Student: The target is a HIG1 domain-containing protein from Rhizoctonia solani, or possibly one domain of it: MKIVTKEEQEEAARVTMWGGFRGGVLGLTIAAPSLYIAGVFYPKVRRIPVVQKTWLLLIATLGFGMTNAELTYNNYLGMQRYKRMMAELEQQ

The starting design is an 88-residue minibinder: PSEKEIRQFKKEIAIVAPAVIRLLRKLKALDAQNDAAIAAVEASGGSPKAEEAAEELQEKNHLEARREMRKAFLKIAQVGIHSTINAQ

In silico complex, binder last:
């Protein structure tokens, strides 16, 4: 990311945090049904205690959240670079 | 969940908590460095040299923050997977 004003830095953080939240929701939405379906086909999965299922869901949520946060941040930086290039061309 | 399961969960949380705290402190320190770099650019009147230095520092700090977040995530995953295996 290139140097931005303080306001742009705070906007990037907000966008990235929302990207992380969306990734976490996506991860939970995939992992919870997957555990249910796995329990239908494998009784060993159904017998996993609730606390351990909570750990597995937390891992999926954090993993997807961190990954999507990084993707969102990179997309934000790419869009800011594009806007700067277009602004510079317009001044020519 | 039983009282025994809850006590074990609390022990597992206590193992990961220091890693999360260290991560949060590191992220705050990196953010402070980035803020200082922006302030230095403003003090220079926006000189190209100061801007280039700040951009390099921000990228370095972003990569370090990503690395530190991965370390904390791996610790959380290690504890969670170990807890799941040991519940058998």
């Amino acid at each position: 990311m290139k140097i931005v004003t303080k306001e742009e830095q705070e906007e990037a953080a907000r966008v990235t945090m929302w990207g992380g939240f969306r990734g976490g929701v996506l991860g939970l939405t995939i992992a919870a049904p997957s555990l249910y379906i796995a329990g239908v086909f494998y009784p060993k999965v159904r017998r996993i205690p609730v606390v351990q299922k909570t750990w597995l869901l937390l891992i999926a949520t954090l993993g997807f959240g961190m990954t999507n946060a990084e993707l969102t941040y990179n997309n934000y930086l790419g869009m800011q670079r594009y806007k700067r290039m277009m602004a510079e061309l317009e001044q020519q | 969940p039983s009282e025994k399961e809850i006590r074990q969960f609390k022990k597992e949380i206590a193992i990961v908590a220091p890693a999360v705290i260290r991560l949060l402190r590191k992220l705050k320190a990196l953010d402070a460095q980035n803020d200082a770099a922006i302030a230095a650019v403003e003090a220079s009147g926006g000189s190209p040299k100061a801007e280039e230095a700040a951009e390099e520092l921000q990228e370095k700090n972003h990569l370090e923050a990503r690395r530190e977040m991965r370390k904390a995530f791996l610790k959380i995953a290690q504890v969670g997977i170990h807890s799941t295996i040991n519940a058998q």

Where do they meet?

Tutor: All structures and binding outcomes here come from computation, and none is measured. The binder uses two helices. From the first, Phe9, Glu12, Ile13 and Val16 gather around the target's Trp55. From the second, Phe73 lies against the target's Ile59, Leu62, Gly63 and Met66, while Ser83, Thr84 and Ala87 meet its Gln52. Other contacts reach the target's N-terminus and its Glu70 and Tyr73.

Student: What does F73Y do in the binder's second helix?

Tutor: It brings a predicted gain. Tyrosine keeps the ring's packing against the same four target residues, and its hydroxyl adds a hydrogen bond to the backbone of the target's Ile59. That extra anchor probably explains the benefit. This variant becomes the parent, the best design so far, on which further swaps are made.

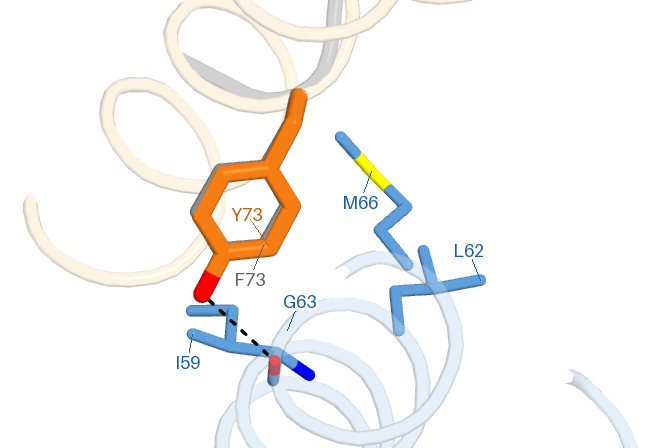
F73Y, with the old side chain in gray, the new one in orange, and the target's Ile59, Leu62, Gly63 and Met66 in blue. In every panel, a dashed line is a polar contact in that particular model; a bond that most other predictions lack is treated as absent in the text.

Student: And Y73Q at the same position?

Tutor: The predicted loss is large, and the binder can no longer be placed reliably on the target. Glutamine can form hydrogen bonds, but it lacks the broad ring that this mostly nonpolar patch seems to need. Tyr73 stays.

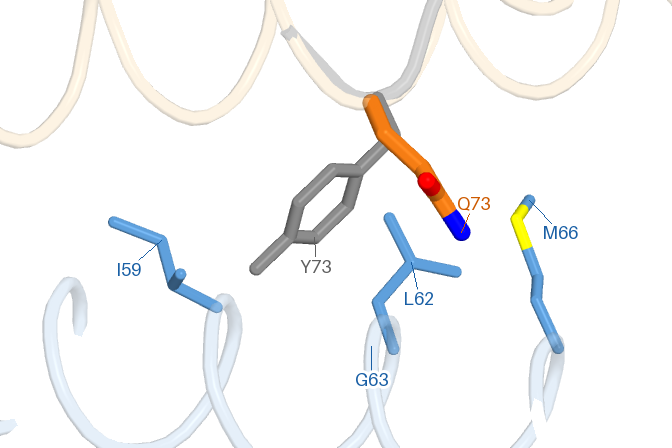
Y73Q beside the target's Ile59, Leu62, Gly63 and Met66.

Student: How about E12R, E51S, Q58K and Q88S together?

Tutor: Together they give a large predicted loss. The binder's Glu12 hydrogen-bonds to and packs against the target's Trp55, which arginine only grazes. Its Gln58 holds the target's Ile3 by packing and a backbone hydrogen bond, and lysine keeps neither. The two serines make no lasting contact. Two anchors weaken at once, so no single swap can be blamed.

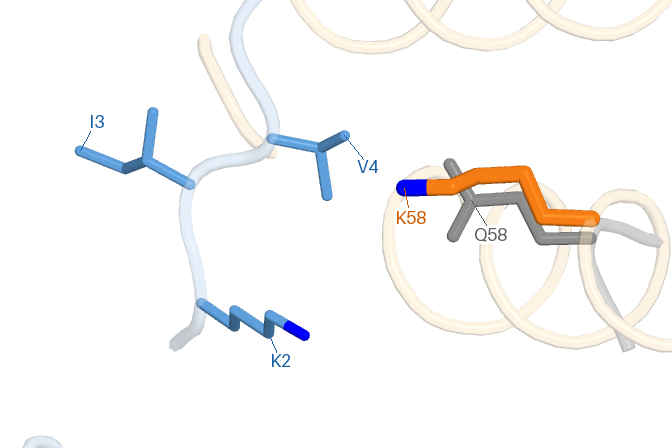
Q58K near the target's Lys2, Ile3 and Val4.

Student: What about E5D, early in the first helix?

Tutor: The prediction is essentially unchanged. Glutamate only brushes the target's Pro49, and the shorter aspartate brushes its Val51, so little seems to depend on this side chain's reach. The parent keeps Glu5.

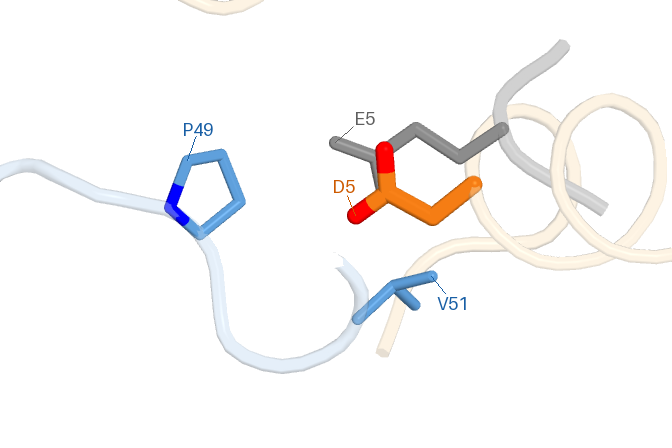
E5D near the target's Pro49 and Val51.

Student: And I38M, farther along that helix?

Tutor: That is a predicted loss. Isoleucine packs against the target's Val4, Thr5 and Gln9, whereas methionine keeps only the first two. The binder's Asp31 also loses its hydrogen bond to that Gln9, and its Gln58 lets go of the target's Ile3. A compact, branched side chain may seat this end of the target better than a long, flexible one.

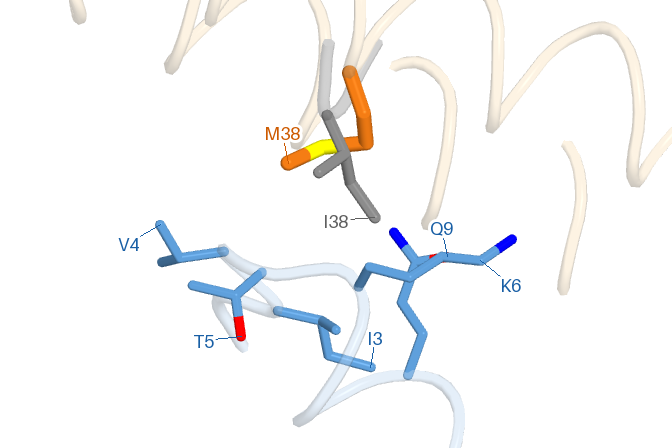
I38M with the target's Ile3, Val4, Thr5, Lys6 and Gln9.

Student: What happens with A77P in the second helix?

Tutor: A large loss is predicted. Alanine rests against the target's Ile59, but with proline no dependable binding arrangement emerges. Proline lacks the backbone hydrogen that a helix uses for bonding, so it probably distorts the turn next to the binder's Tyr73.

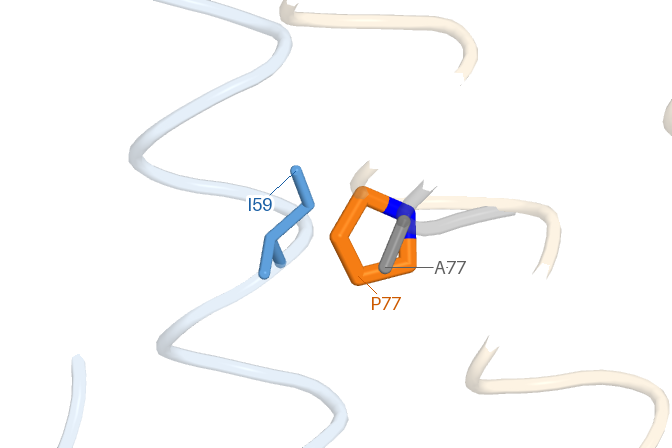
A77P laid onto the parent's pose, beside the target's Ile59.

Student: And A19S in the first helix?

Tutor: This gives a predicted gain and becomes the parent. Neither alanine nor serine makes lasting contact with the target. The binder's Arg66 picks up packing against the target's Glu70, but that also happens in variants that fail to improve, so the contacts leave the gain unexplained.

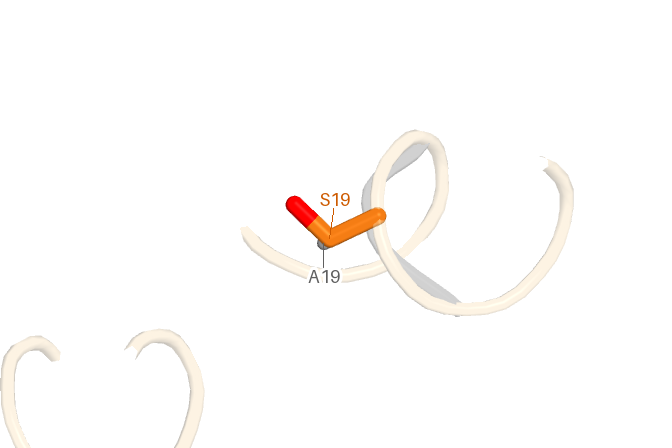
A19S, with no target residue close enough to draw.

Student: What does E5G do?

Tutor: It makes no real difference to the prediction. Glycine gives up glutamate's faint touches on the target's Pro49 and Val51, another sign that this side chain contributes little. The parent is unchanged.

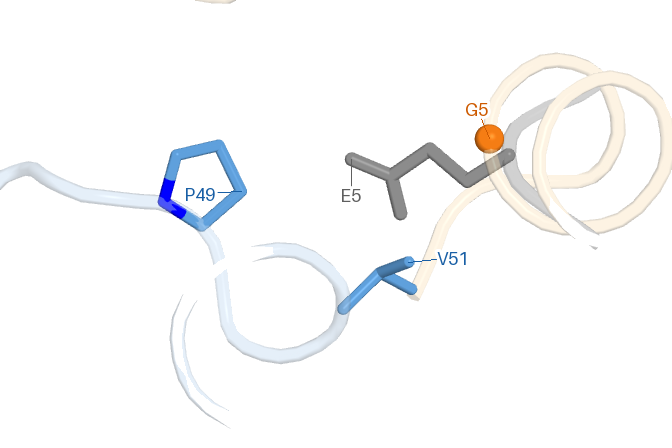
E5G near the target's Pro49 and Val51.

Student: How do D35R, E55D, R70L and T84V fare as a group?

Tutor: They yield a predicted gain, and all four pass into the parent. Binder position 35 trades a salt bridge with the target's Lys6 for packing on its Gln9. The shorter Asp55 keeps the target's Met1 but loses Lys2. Leu70, like the arginine it replaces, just grazes the target's Met66. Val84 retains the target's Gln52 and adds Leu56, a sensible nonpolar match, though no swap can be credited alone.

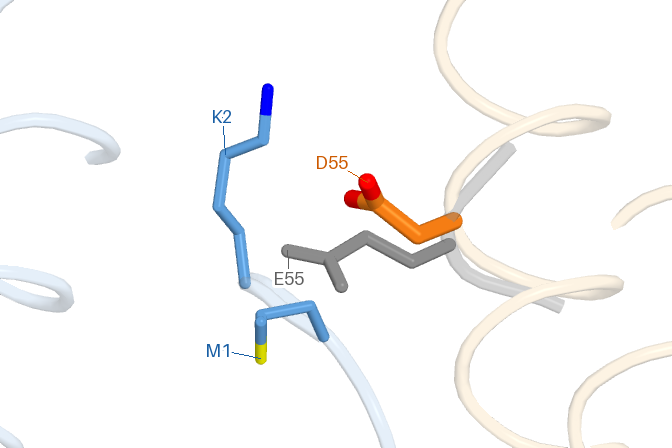
E55D beside the target's Met1 and Lys2.

Student: What about A77M?

Tutor: The prediction holds level. Methionine packs against the target's Ile59 just as alanine does, so there appears to be room for a longer side chain, but no reward for it.

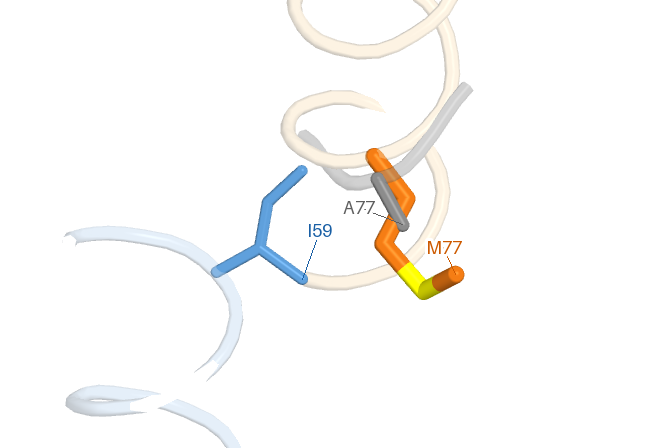
A77M beside the target's Ile59.

Student: And the branched A77I?

Tutor: Again there is neither a predicted gain nor a loss, and the target's Ile59 remains the only partner. With two larger residues tolerated, proline's problem looks like backbone geometry more than size. The parent keeps Ala77.

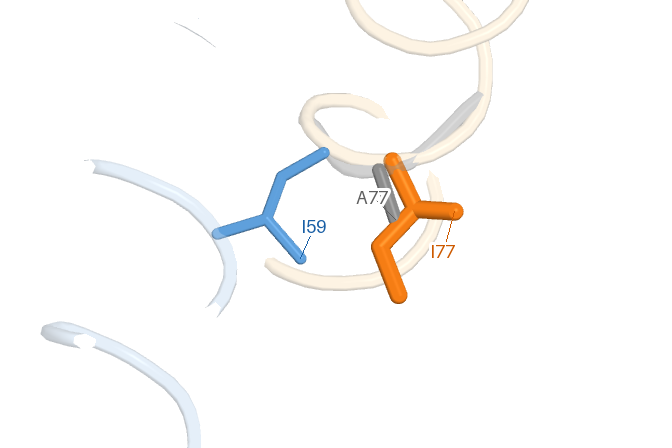
A77I beside the target's Ile59.

Student: What comes of F9I, I38T, Y73M and A87G together?

Tutor: A large predicted loss, with no trustworthy placement of the binder. Every swap alters a packing residue: Phe9 on the target's Val51 and Trp55, Ile38 on its Val4, Thr5 and Gln9, Tyr73 on the patch around its Ile59, and Ala87 on its Pro49 and Gln52. Removing two rings is a plausible cause, but the effects cannot be separated.

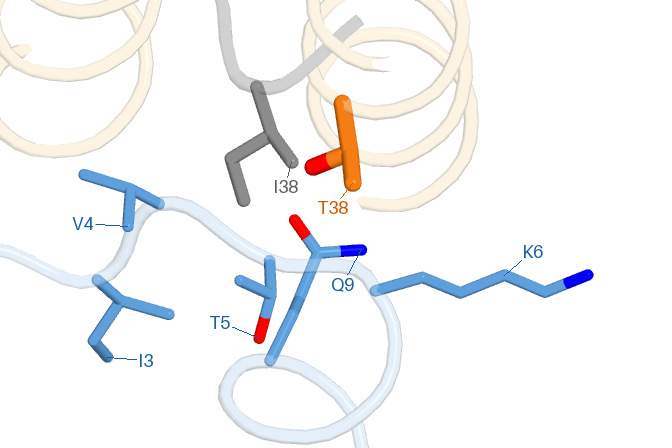
I38T with the target's Ile3, Val4, Thr5, Lys6 and Gln9.

Student: And P1Y, R66D, Y73R and Q88F?

Tutor: This set also produces a large predicted loss, and the binder's position becomes uncertain. Its terminal Pro1 and Gln88 hardly meet the target in the parent. R66D, however, puts an acid where arginine forms a salt bridge with the target's Glu70, and Y73R puts a charge on the nonpolar patch. Either could do harm.

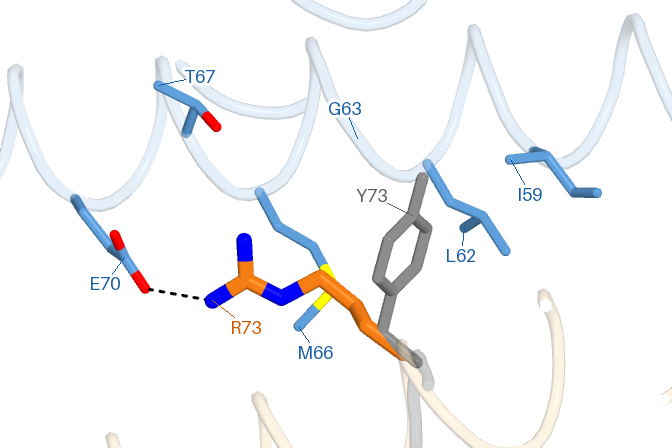
Y73R with the target's Ile59, Leu62, Gly63, Met66, Thr67 and Glu70.

Student: What about Y73K alone?

Tutor: By itself it causes a large predicted loss. Of tyrosine's four target partners, lysine keeps only Met66, and the backbone hydrogen bond disappears. The binder's Ile76 also loses the target's Trp55, and its His62 no longer bonds to the target's Glu70. As with glutamine, a flexible polar chain seems a poor substitute for the ring.

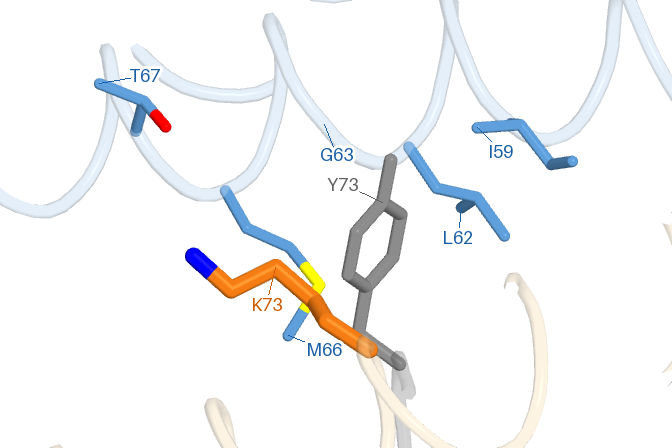
Y73K with the target's Ile59, Leu62, Gly63, Met66 and Thr67.

Student: How does the variant with R35D, E51V, D55E and V84T compare?

Tutor: It is predicted to match the parent, which stays. The binder's Asp35 regains its salt bridge with the target's Lys6 and bonds to Gln9. Its Glu55 packs on the target's Lys2 and Val4 and pairs with the target's Arg84. Meanwhile, the binder's Val51 loosens on that Val4, and its Thr84 loses the target's Leu56. These changes may offset one another. Three earlier swaps are reversed without evident cost, but with E51V added, that does not prove that R70L drives the earlier gain.

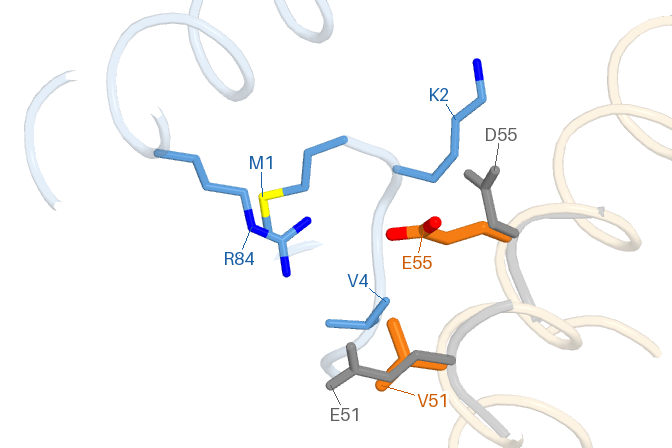
D55E and E51V with the target's Met1, Lys2, Val4 and Arg84.

Student: What do N34Y, I81L, S83F and V84L do?

Tutor: The result is a large predicted loss. The binder's Tyr34 gains packing on the target's Gln9, while Leu81 and Leu84 keep much the same contacts as their predecessors. Phe83, though, cannot make serine's hydrogen bond to the target's Gln52, and the binder's Gln58 loses its bond to the target's Ile3 backbone. Added bulk may disturb the fit, but no one swap is isolated.

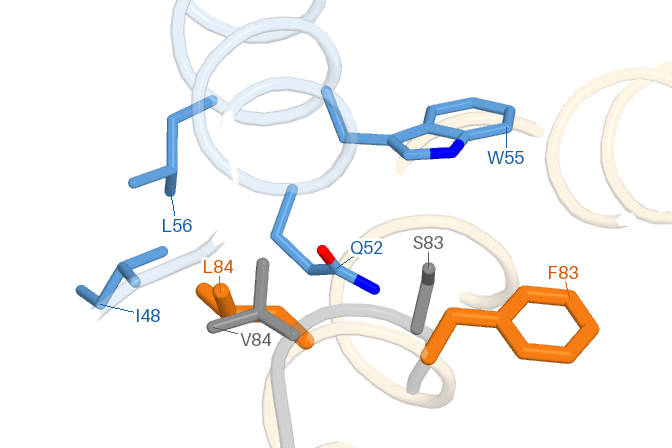
V84L and S83F with the target's Ile48, Gln52, Trp55 and Leu56.

Student: And F9D in the first helix?

Tutor: It leads to a predicted loss. Phenylalanine packs on the target's Val51 and Trp55, whereas aspartate merely skims Val51. The binder's Glu12 and Ile13 also stop packing on that tryptophan, suggesting that the ring supports a whole cluster which a small, charged residue cannot hold together.

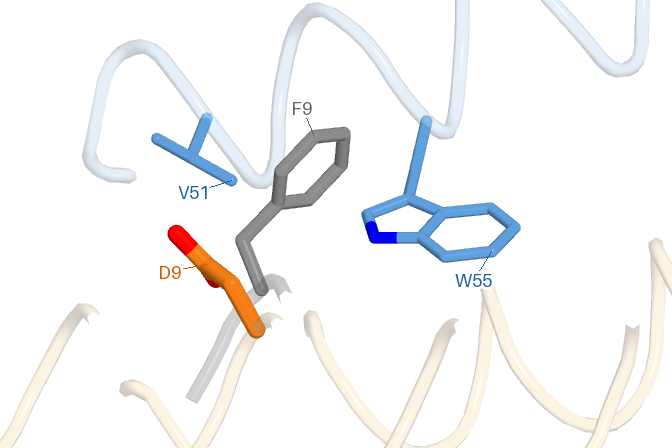
F9D beside the target's Val51 and Trp55.

Student: What about R35K?

Tutor: The prediction barely moves, and the parent keeps arginine. Lysine retains the charge but only brushes the target's Gln9, so arginine's closer packing there appears dispensable.

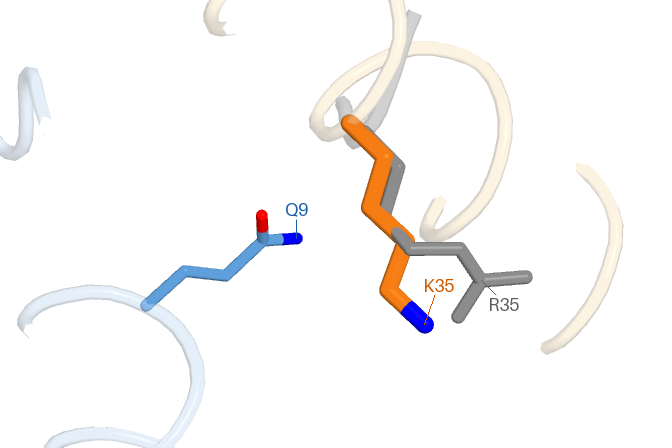
R35K beside the target's Gln9.

Student: And E12L?

Tutor: No appreciable change is predicted. Leucine still packs on the target's Trp55 but gives up glutamate's hydrogen bond. The backbone of the binder's Ile76 bonds to that tryptophan instead, which may compensate. The parent keeps Glu12.

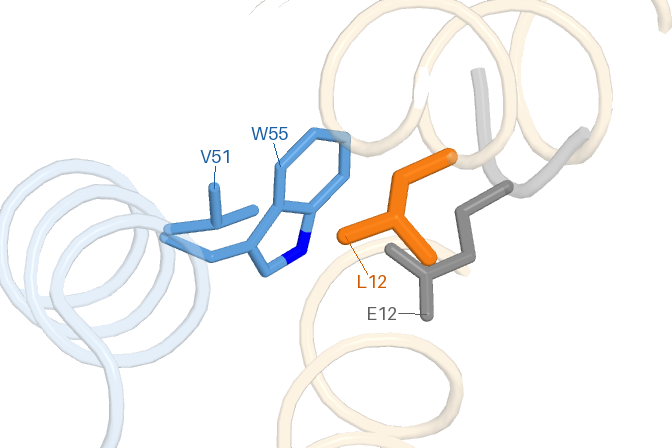
E12L beside the target's Val51 and Trp55.

Student: Which design is best overall?

Tutor: The one carrying A19S, D35R, E55D, R70L, F73Y and T84V. It shows a large predicted gain over the start, with a confidently modelled interface: PSEKEIRQFKKEIAIVAPSVIRLLRKLKALDAQNRAAIAAVEASGGSPKAEEAADELQEKNHLEARREMLKAYLKIAQVGIHSVINAQ

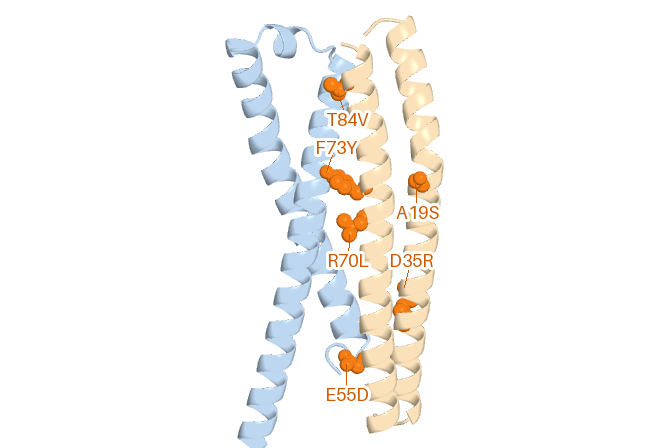
The final complex, with the target in pale blue, the binder in pale orange, and side chains that differ from the start as orange spheres.

Student: So what does this target want from a binder?

Tutor: Above all, the predictions favor an aromatic ring at binder position 73, against the target's Ile59, Leu62, Gly63 and Met66. Tyrosine does best among the residues tried, probably because it also bonds to the backbone. They favor a nonpolar cluster around the target's Trp55, including the binder's Phe9, with either glutamate or leucine at position 12. At the target's N-terminal end, the binder's Ile38 is preferred to methionine. Ser19 is favored too, for reasons the contacts do not show.

The best design also has polar links from its Gln58 to the target's Ile3 backbone, from Ser83 to the target's Gln52, and from Arg66 to the target's Glu70. These look worth keeping, although each is swapped only alongside other residues. Binder positions 5 and 35 tolerate some variety, and 77 accepts alanine, methionine or isoleucine. The predictions argue against glutamine or lysine at 73, aspartate at 9, and proline at 77 within the helix.